Q: The target is a serine/threonine protein kinase from Corallococcus, possibly a single domain of it: MTPPPSANAPPAPPVEDAAKAVGTLQVSAIPYATVFLGAKRLGDVQGRTSFKVAPGTYTLQFQHPAGSRTYTVVVPANGTVTQDFRAPKSR

The starting binder is a nanobody: QVQLQESGGGLVQPGGSLRLSCAASGDLSSFKLVGWYRQAPGHQRELVAVKVNGGGGDYTESVKGRFTISRDNARKMVYLQMNSLKPEDTAVYYCNAATTLSISADGDGYDYWGQGTQVTVSS

This is the structural model for those sequences.
């Protein structure tokens, strides 16, 4: 069995007393995007993906050849922020 | 639809202080996130300060220790106290608010953005 993803977010085992503040960043990208959180490349996202991240304020960027979007997101301790991305269409 | 309107901008000398106010036309209590952005001529709009409802503020590095964001949900106000002002703080300052914990940093549209107030720091 593979443990939770080992991206930059800590693993999310059922650690009730670890009380270390951990938040969840949920993103979705249609059709896809390369996702950065601050300077960190989180990877290529197709559809919906979640990351465990330390609480804080971040610049979230979705990069796509048709256009990119940038957001300020606040990841709450023991909570979730969600941001969806849809690539621009050509006009 | 909630509208935001900034006030309190103006001309101030270096080292001076200024308090920006942002009045919401509707219920502010449902907004999880309030913030201030600024834009100088020829630059992209940048984050200055952001505050989660019930939480502390986060600040861009260049203003930490000098600026303080606050909000008063009962009065439907968001504030930015700016102390020790420098010429590089000269910009149009924009208030924003969001019902989520995410705000478009590109400043598209005006659904939850004010019209801006000019702050000029000069002798």
């Amino acid at each position: 069995m593979t443990p939770p993803p080992s991206a930059n977010a800590p693993p999310a085992p059922p650690v009730e007393d670890a009380a270390k503040a951990v938040g969840t960043l949920q993103v979705s990208a249609i059709p896809y995007a390369t996702v950065f959180l601050g300077a960190k490349r989180l990877g290529d996202v197709q559809g919906r993906t979640s990351f465990k991240v330390a609480p804080g304020t971040y610049t979230l960027q979705f990069q796509h050849p048709a256009g990119s979007r940038t957001y300020t997101v606040v990841v709450p301790a023991n909570g979730t922020v969600t941001q969806d991305f849809r690539a621009p269409k050509s006009r | 639809q909630v509208q935001l309107q900034e006030s309190g901008g103006g001309l101030v000398q270096p080292g001076g202080s200024l308090r920006l106010s942002c009045a919401a036309s509707g219920d502010l209590s449902s907004f999880k996130l309030v913030g201030w952005y600024r834009q100088a001529p020829g630059h992209q709009r940048e984050l200055v300060a952001v505050k989660v409802n019930g939480g502390g503020g986060d600040y861009t590095e260049s203003v930490k220790g000098r600026f303080t964001i606050s909000r008063d949900n009962a009065r439907k106000m968001v504030y930015l106290q700016m102390n020790s002002l420098k010429p590089e703080d000269t910009a149009v300052y924009y208030c924003n608010a969001a019902t989520t914990l995410s705000i478009s940093a590109d400043g598209d549209g005006y659904d939850y953005w004010g019209q801006g107030t000019q702050v000029t720091v000069s002798s």

Where do they meet?

A: Mainly along the target strand from Arg69 to Val74. The binder's CDR3 lies beside it, with Leu101, Ile103 and Ala105 forming backbone hydrogen bonds to target Val74, Thr72 and Thr70. Binder Tyr37 also hydrogen-bonds to Thr72, while Val50 and Asp58 in CDR2 meet target Thr57. Numbering runs sequentially along each chain, without an antibody scheme. All structures and outcomes here are computed, and none has been tested experimentally.

Q: Each trial edits the parent, meaning the best design so far. What does Ser102→Val do in CDR3?

A: It ranks about level, so the parent stays. Serine hydrogen-bonds to target Gln83, whereas valine rests against Tyr71 and Val73. The nonpolar contact seems to make up for the lost bond.

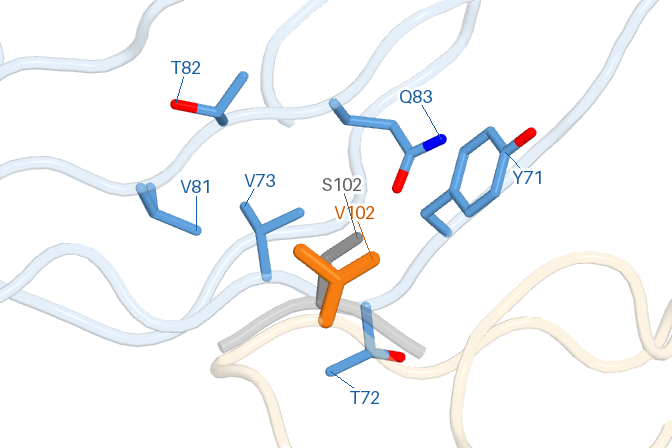
Ser102→Val near target Tyr71, Val73 and Gln83, with the old side chain gray, the new one orange and the target's residues blue. Throughout, dashed lines are the polar contacts of just the one model drawn; the discussion ignores those that don't recur across predictions.

Q: And Ser102→Gln with Ile103→His next door?

A: Predicted affinity falls sharply. In the parent, Ser102 bonds to target Gln83 and the Ile103 backbone pairs with Thr72, but this variant cannot be placed reliably. Either larger polar side chain might disturb the pairing.

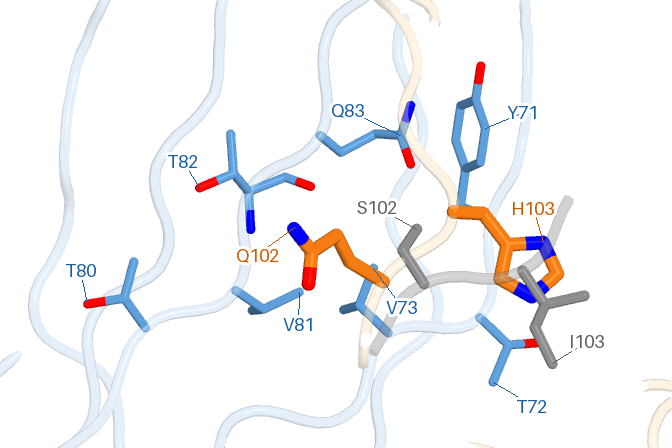
Ser102→Gln and Ile103→His laid onto the parent's pose, near target Tyr71, Thr72, Val73 and Gln83.

Q: What about Ser102→Asp alone?

A: It is far inferior by the score. Where serine bonds to target Gln83, aspartate leaves the binding arrangement uncertain. A charge may be costly beside Tyr71 and Val73, where it would be partly shielded from water.

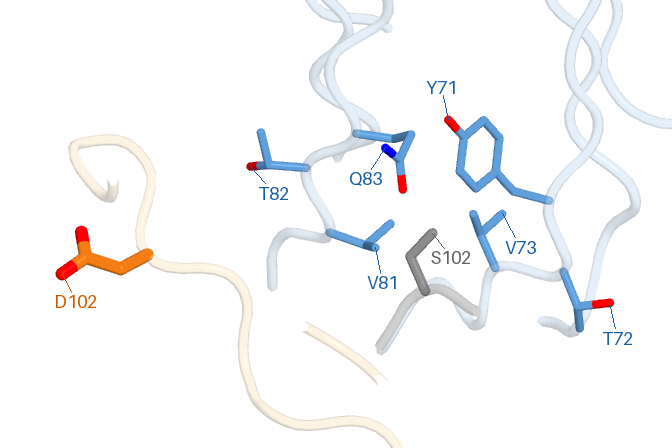
Ser102→Asp laid onto the parent's pose, near target Tyr71, Val73 and Gln83.

Q: Further along CDR3, how does Asp106→Trp fare?

A: It ranks lower. Aspartate hydrogen-bonds to the backbone of target Thr70. Tryptophan leans against Arg69 and Thr70 but gives up that bond, and the added bulk apparently does not repay the loss.

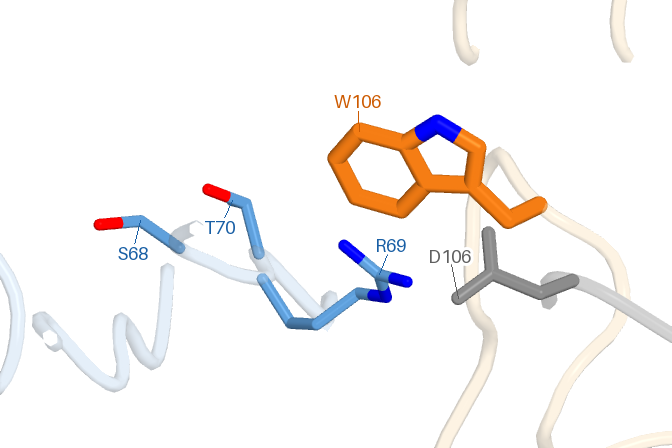
Asp106→Trp beside target Ser68, Arg69 and Thr70.

Q: Suppose Val52→Phe in CDR2 comes with Ser102→Thr and Asp106→Gln?

A: The combination is expected to hurt. The original residues touch target Val74, Gln83 and the Thr70 backbone, respectively. With no dependable model of the new complex, the loss cannot be traced to any one edit.

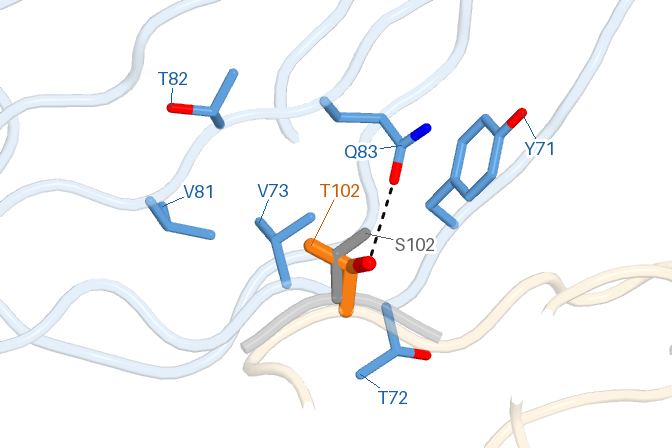
Ser102→Thr near target Tyr71, Val73 and Gln83.

Q: What follows from Asp58→Gly in CDR2 with Asp106→Asn?

A: A large drop in predicted affinity. Glycine removes the side chain that touches and hydrogen-bonds to target Thr57. Asparagine neutralizes the residue that bonds to Thr70, close to positively charged Arg69. Either could matter, but the variant's placement is too uncertain to say.

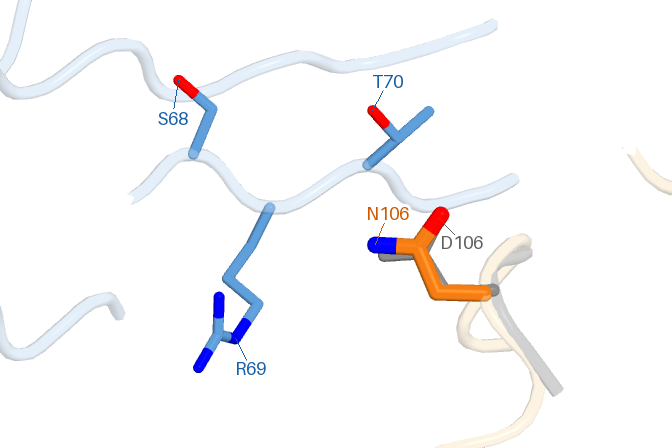
Asp106→Asn beside target Ser68, Arg69 and Thr70.

Q: How about Ser104→Gly with Asp106→Glu, both in CDR3?

A: The rank is essentially unchanged, and the parent stays. Ser104 lies against target Tyr71, while glycine only grazes it and Thr70. Glu106 just brushes Arg69 and Thr70, without aspartate's hydrogen bond, and binder Ala105 loses its packing against Thr70. These thinner contacts do not explain why the rank holds.

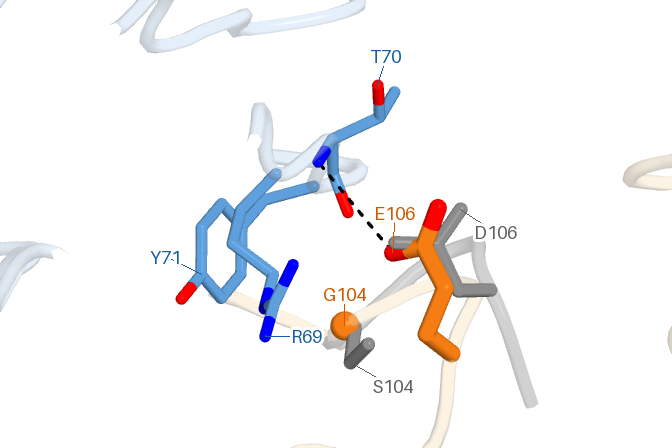
Ser104→Gly and Asp106→Glu beside target Arg69, Thr70 and Tyr71.

Q: What happens with Ser102→Val, Ala105→Leu and Asp106→Glu together?

A: Predicted affinity rises greatly, and this becomes the parent. Val102 again trades the bond to target Gln83 for contact with Tyr71 and Val73. Leu105 keeps alanine's backbone bond and packing at Thr70 and also reaches Tyr71. Glu106 preserves the bond to the Thr70 backbone while lying against Arg69 and Thr70. Binder Leu101 loses touch with Val81. Covering Tyr71 with nonpolar side chains is a plausible source of the gain, though this trial isolates no single edit.

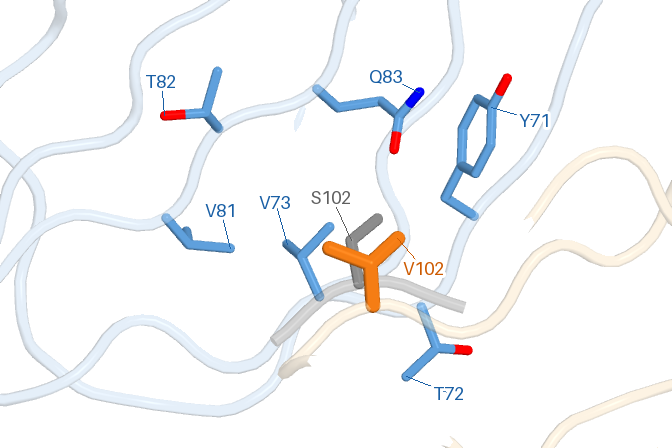
Ser102→Val near target Tyr71, Val73 and Gln83.

Q: Next, Val34→Thr in CDR1 with Asp108→Gly in CDR3?

A: The pair is superior by the score, and both edits carry forward. Position 34 has no lasting contact with the target in either form. Glycine gives up Asp108's salt bridge to target Arg69 and its hydrogen bond to Tyr71, while binder Glu106 gains a further bond to Thr70. A more flexible loop may let Glu106 settle, although Thr34 could contribute indirectly.

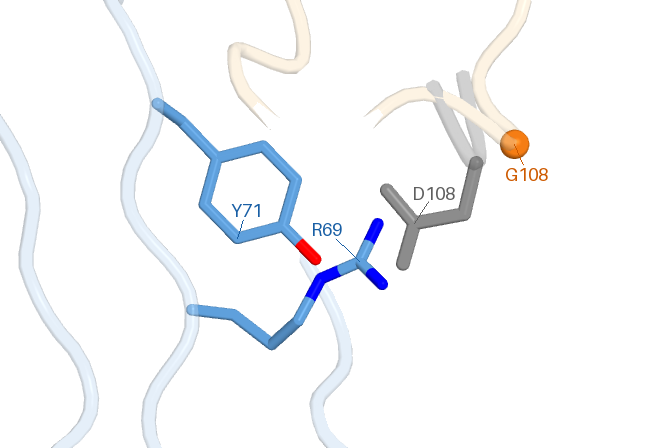
Asp108→Gly near target Arg69 and Tyr71.

Q: What comes of Val102→Ser, Ile103→Met and Glu106→Asp?

A: That variant ranks much lower. Ser102 recovers the bond to target Gln83 but leaves Tyr71 and Val73, and binder Leu105 loses Tyr71 too. The shorter Asp106 keeps Arg69 and the Thr70 backbone bond but drops its other Thr70 contacts. Met103 retains the backbone pairing and adds packing against Thr72, while binder Leu47 and Leu101 regain Thr72 and Val81. Those gains seem too small to offset the losses around Thr70 and Tyr71.

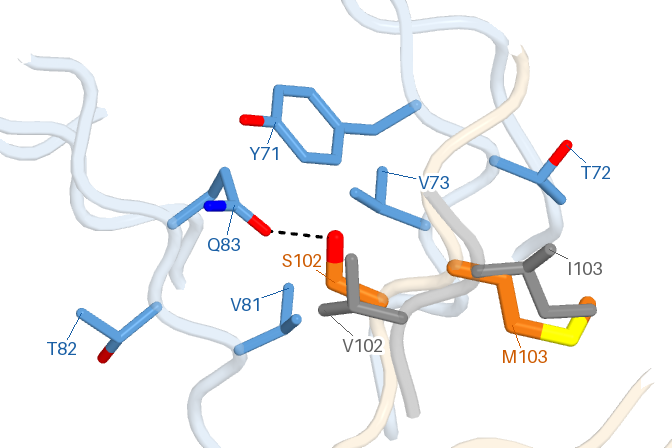
Val102→Ser and Ile103→Met near target Tyr71, Thr72, Val73 and Gln83.

Q: And Thr99→Leu, near the start of CDR3?

A: It is expected to help, and it joins the parent. Neither side chain holds a contact with the target, and binder Val52 actually loses its contact with Val74. The interface does not explain the gain; leucine might support the loop from within the nanobody.

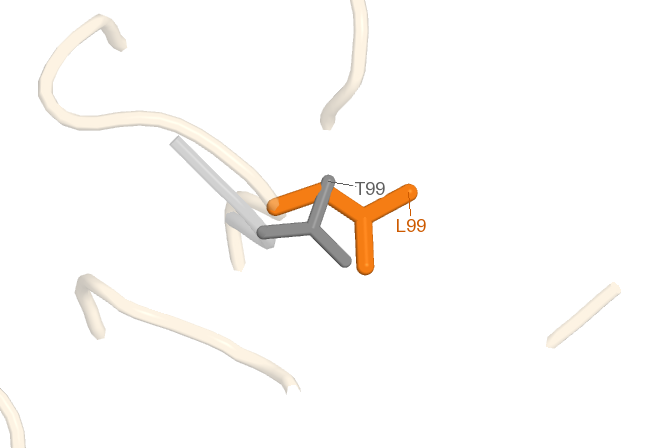
Thr99→Leu, with no target residue near enough to draw.

Q: How do Val50→Thr in CDR2 and Leu101→Phe in CDR3 compare with that parent?

A: They are far inferior by the score. Thr50 replaces packing against target Thr57 with a hydrogen bond, and binder Asp58 gains a bond to the Thr57 backbone. Phe101 keeps leucine's contacts with Val74 and Pro76 and adds Val81. However, binder Leu105 loses Tyr71, so these additions may come at the cost of fit further along the strand.

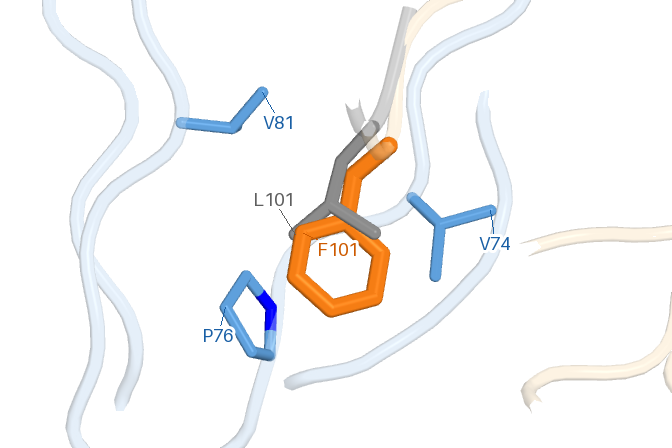
Leu101→Phe beside target Val74, Pro76 and Val81.

Q: What about Ser30→Ile in CDR1 with Gly57→Ala in CDR2?

A: Predicted affinity holds about steady, and neither edit is kept. Neither position engages the target consistently, before or after. Binder Glu106 loses its additional hydrogen bond to Thr70, which suggests that this bond is not decisive by itself.

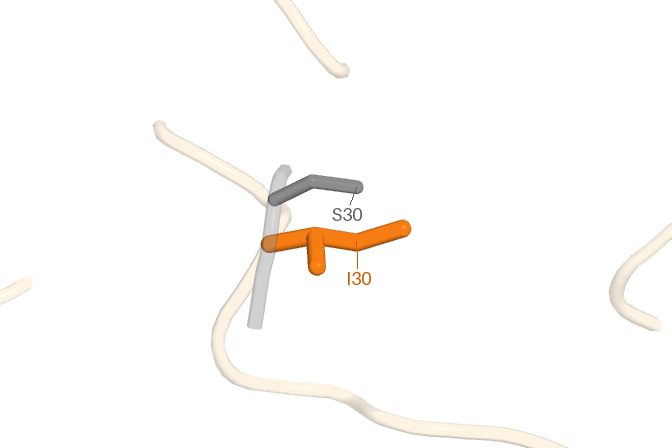
Ser30→Ile, with no target residue near enough to draw.

Q: And Asp58→Glu with Leu105→Arg?

A: These are expected to hurt badly, and the variant finds no reliable placement. Asp58 bonds to target Thr57, and a longer side chain may overshoot it. Leu105 covers Thr70 and Tyr71, where arginine would bring a positive charge near Arg69. Either could be responsible.

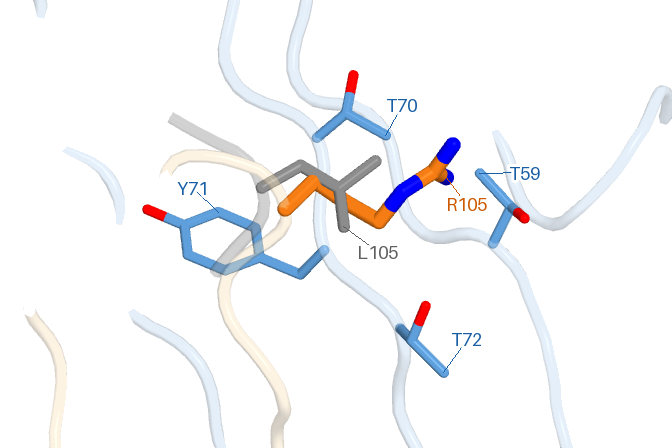
Leu105→Arg near target Thr59, Thr70, Tyr71 and Thr72.

Q: What does Leu105→Gln do by itself?

A: Predicted affinity falls steeply. Glutamine keeps the backbone bond to target Thr70 and still touches Thr70 and Tyr71, and binder Val52 even regains Val74. Since the neighbors are the same, the likely difference is chemical: a polar amide suits this surface less well than leucine's hydrocarbon.

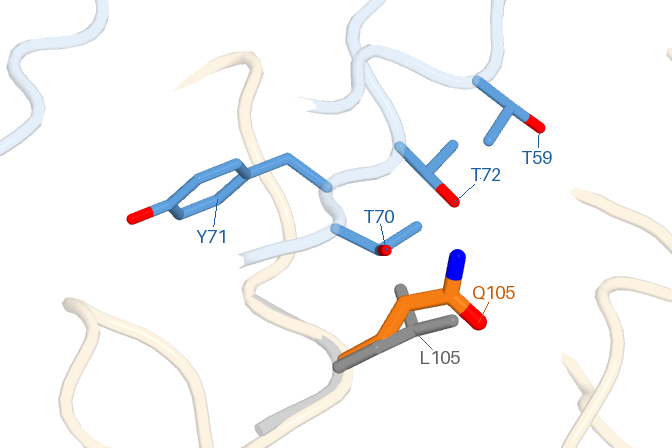
Leu105→Gln near target Thr59, Thr70, Tyr71 and Thr72.

Q: How does CDR3 take Ile103→Leu, Ser104→Phe and Gly107→Glu?

A: The design ranks far lower, with its position on the target unresolved. In the parent, the Ile103 backbone pairs with target Thr72, Ser104 rests against Tyr71, and the Gly107 backbone bonds to Arg69. Losing isoleucine's strand-favoring branch, crowding Tyr71 or restricting the glycine's backbone could each upset the loop.

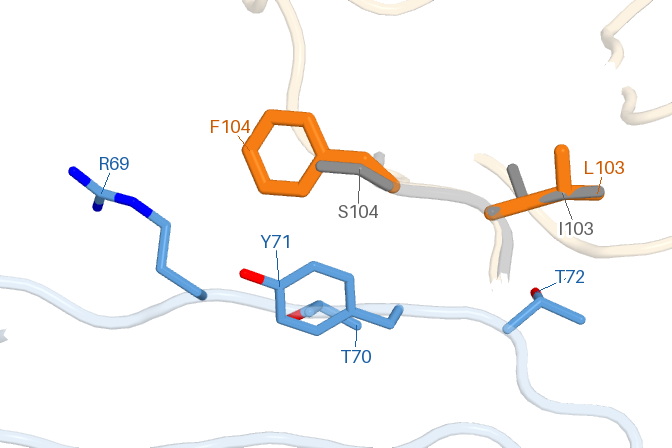
Ile103→Leu and Ser104→Phe beside target Arg69, Thr70, Tyr71 and Thr72.

Q: What about Val50→Gln, Val102→Ile and Glu106→Trp?

A: Together they bring a large fall in predicted affinity. The parent's residues meet target Thr57, the Tyr71 and Val73 patch, and Arg69 with Thr70, respectively. Every replacement is bigger, and tryptophan lacks the carboxylate that bonds to Thr70. Crowding is possible, but no trustworthy arrangement emerges to confirm it.

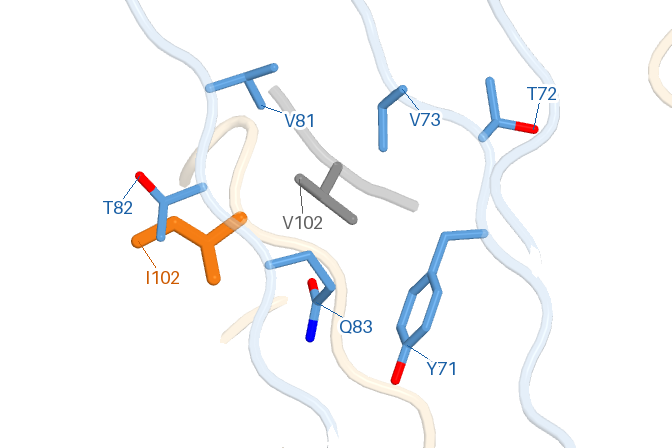
Val102→Ile laid onto the parent's pose, near target Tyr71, Val73 and Gln83.

Q: And Leu101→Val in CDR3?

A: It is markedly inferior by the score. Valine retains the backbone bond and packing at target Val74, but it touches Val81 and no longer Pro76. Leucine's longer reach toward the proline ring appears to matter.

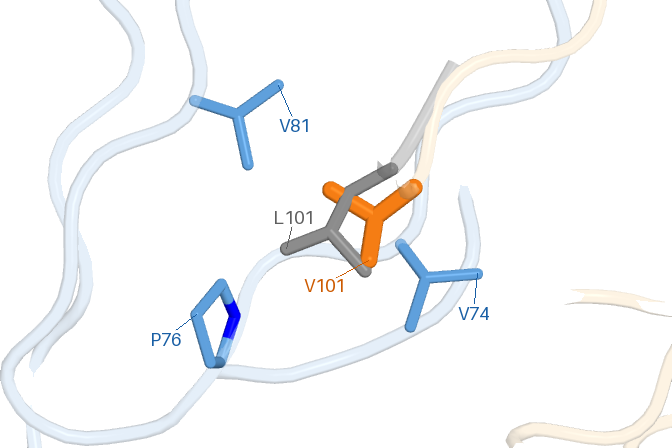
Leu101→Val beside target Val74, Pro76 and Val81.

Q: Which design is best overall?

A: The one carrying Val34→Thr, Thr99→Leu, Ser102→Val, Ala105→Leu, Asp106→Glu and Asp108→Gly. It ranks far above the start, with a confidently predicted interface. Its sequence is: QVQLQESGGGLVQPGGSLRLSCAASGDLSSFKLTGWYRQAPGHQRELVAVKVNGGGGDYTESVKGRFTISRDNARKMVYLQMNSLKPEDTAVYYCNAALTLVISLEGGGYDYWGQGTQVTVSS

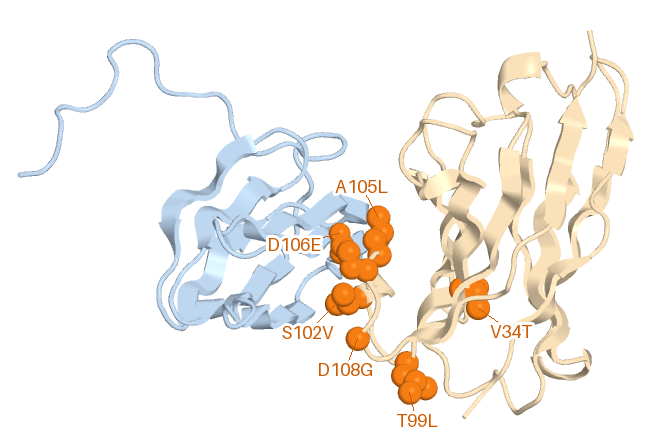
The final complex, with the target pale blue, the binder pale orange and the side chains that differ from the start as orange spheres.

Q: What does this target want from a binder?

A: The predictions favor a CDR3 paired with the target's strand through the backbones of binder residues 101, 103 and 105. On that scaffold, they favor leucine at 101 to reach Val74 and Pro76, and leucine at 105 to cover Thr70 and Tyr71. Alongside these, the best design has a compact valine at 102 against Tyr71 and Val73, a small residue at 104, and glutamate at 106 to meet Arg69 and hydrogen-bond to Thr70.

Outside CDR3, it keeps binder Leu33 against target Val74, Tyr37 bonded to Thr72, and Val50 and Asp58 at Thr57. Leucine at 99 is predicted to help indirectly, and the salt bridge from 108 appears dispensable.

The predictions argue against aspartate at 102, glutamine at 105, valine at 101 and tryptophan at 106. Changes at 50, 58 and 103 also accompany large predicted losses, though always alongside other edits. Added contacts alone are a poor guide here, and the modelled preference is for well-fitting nonpolar side chains over an intact backbone pairing.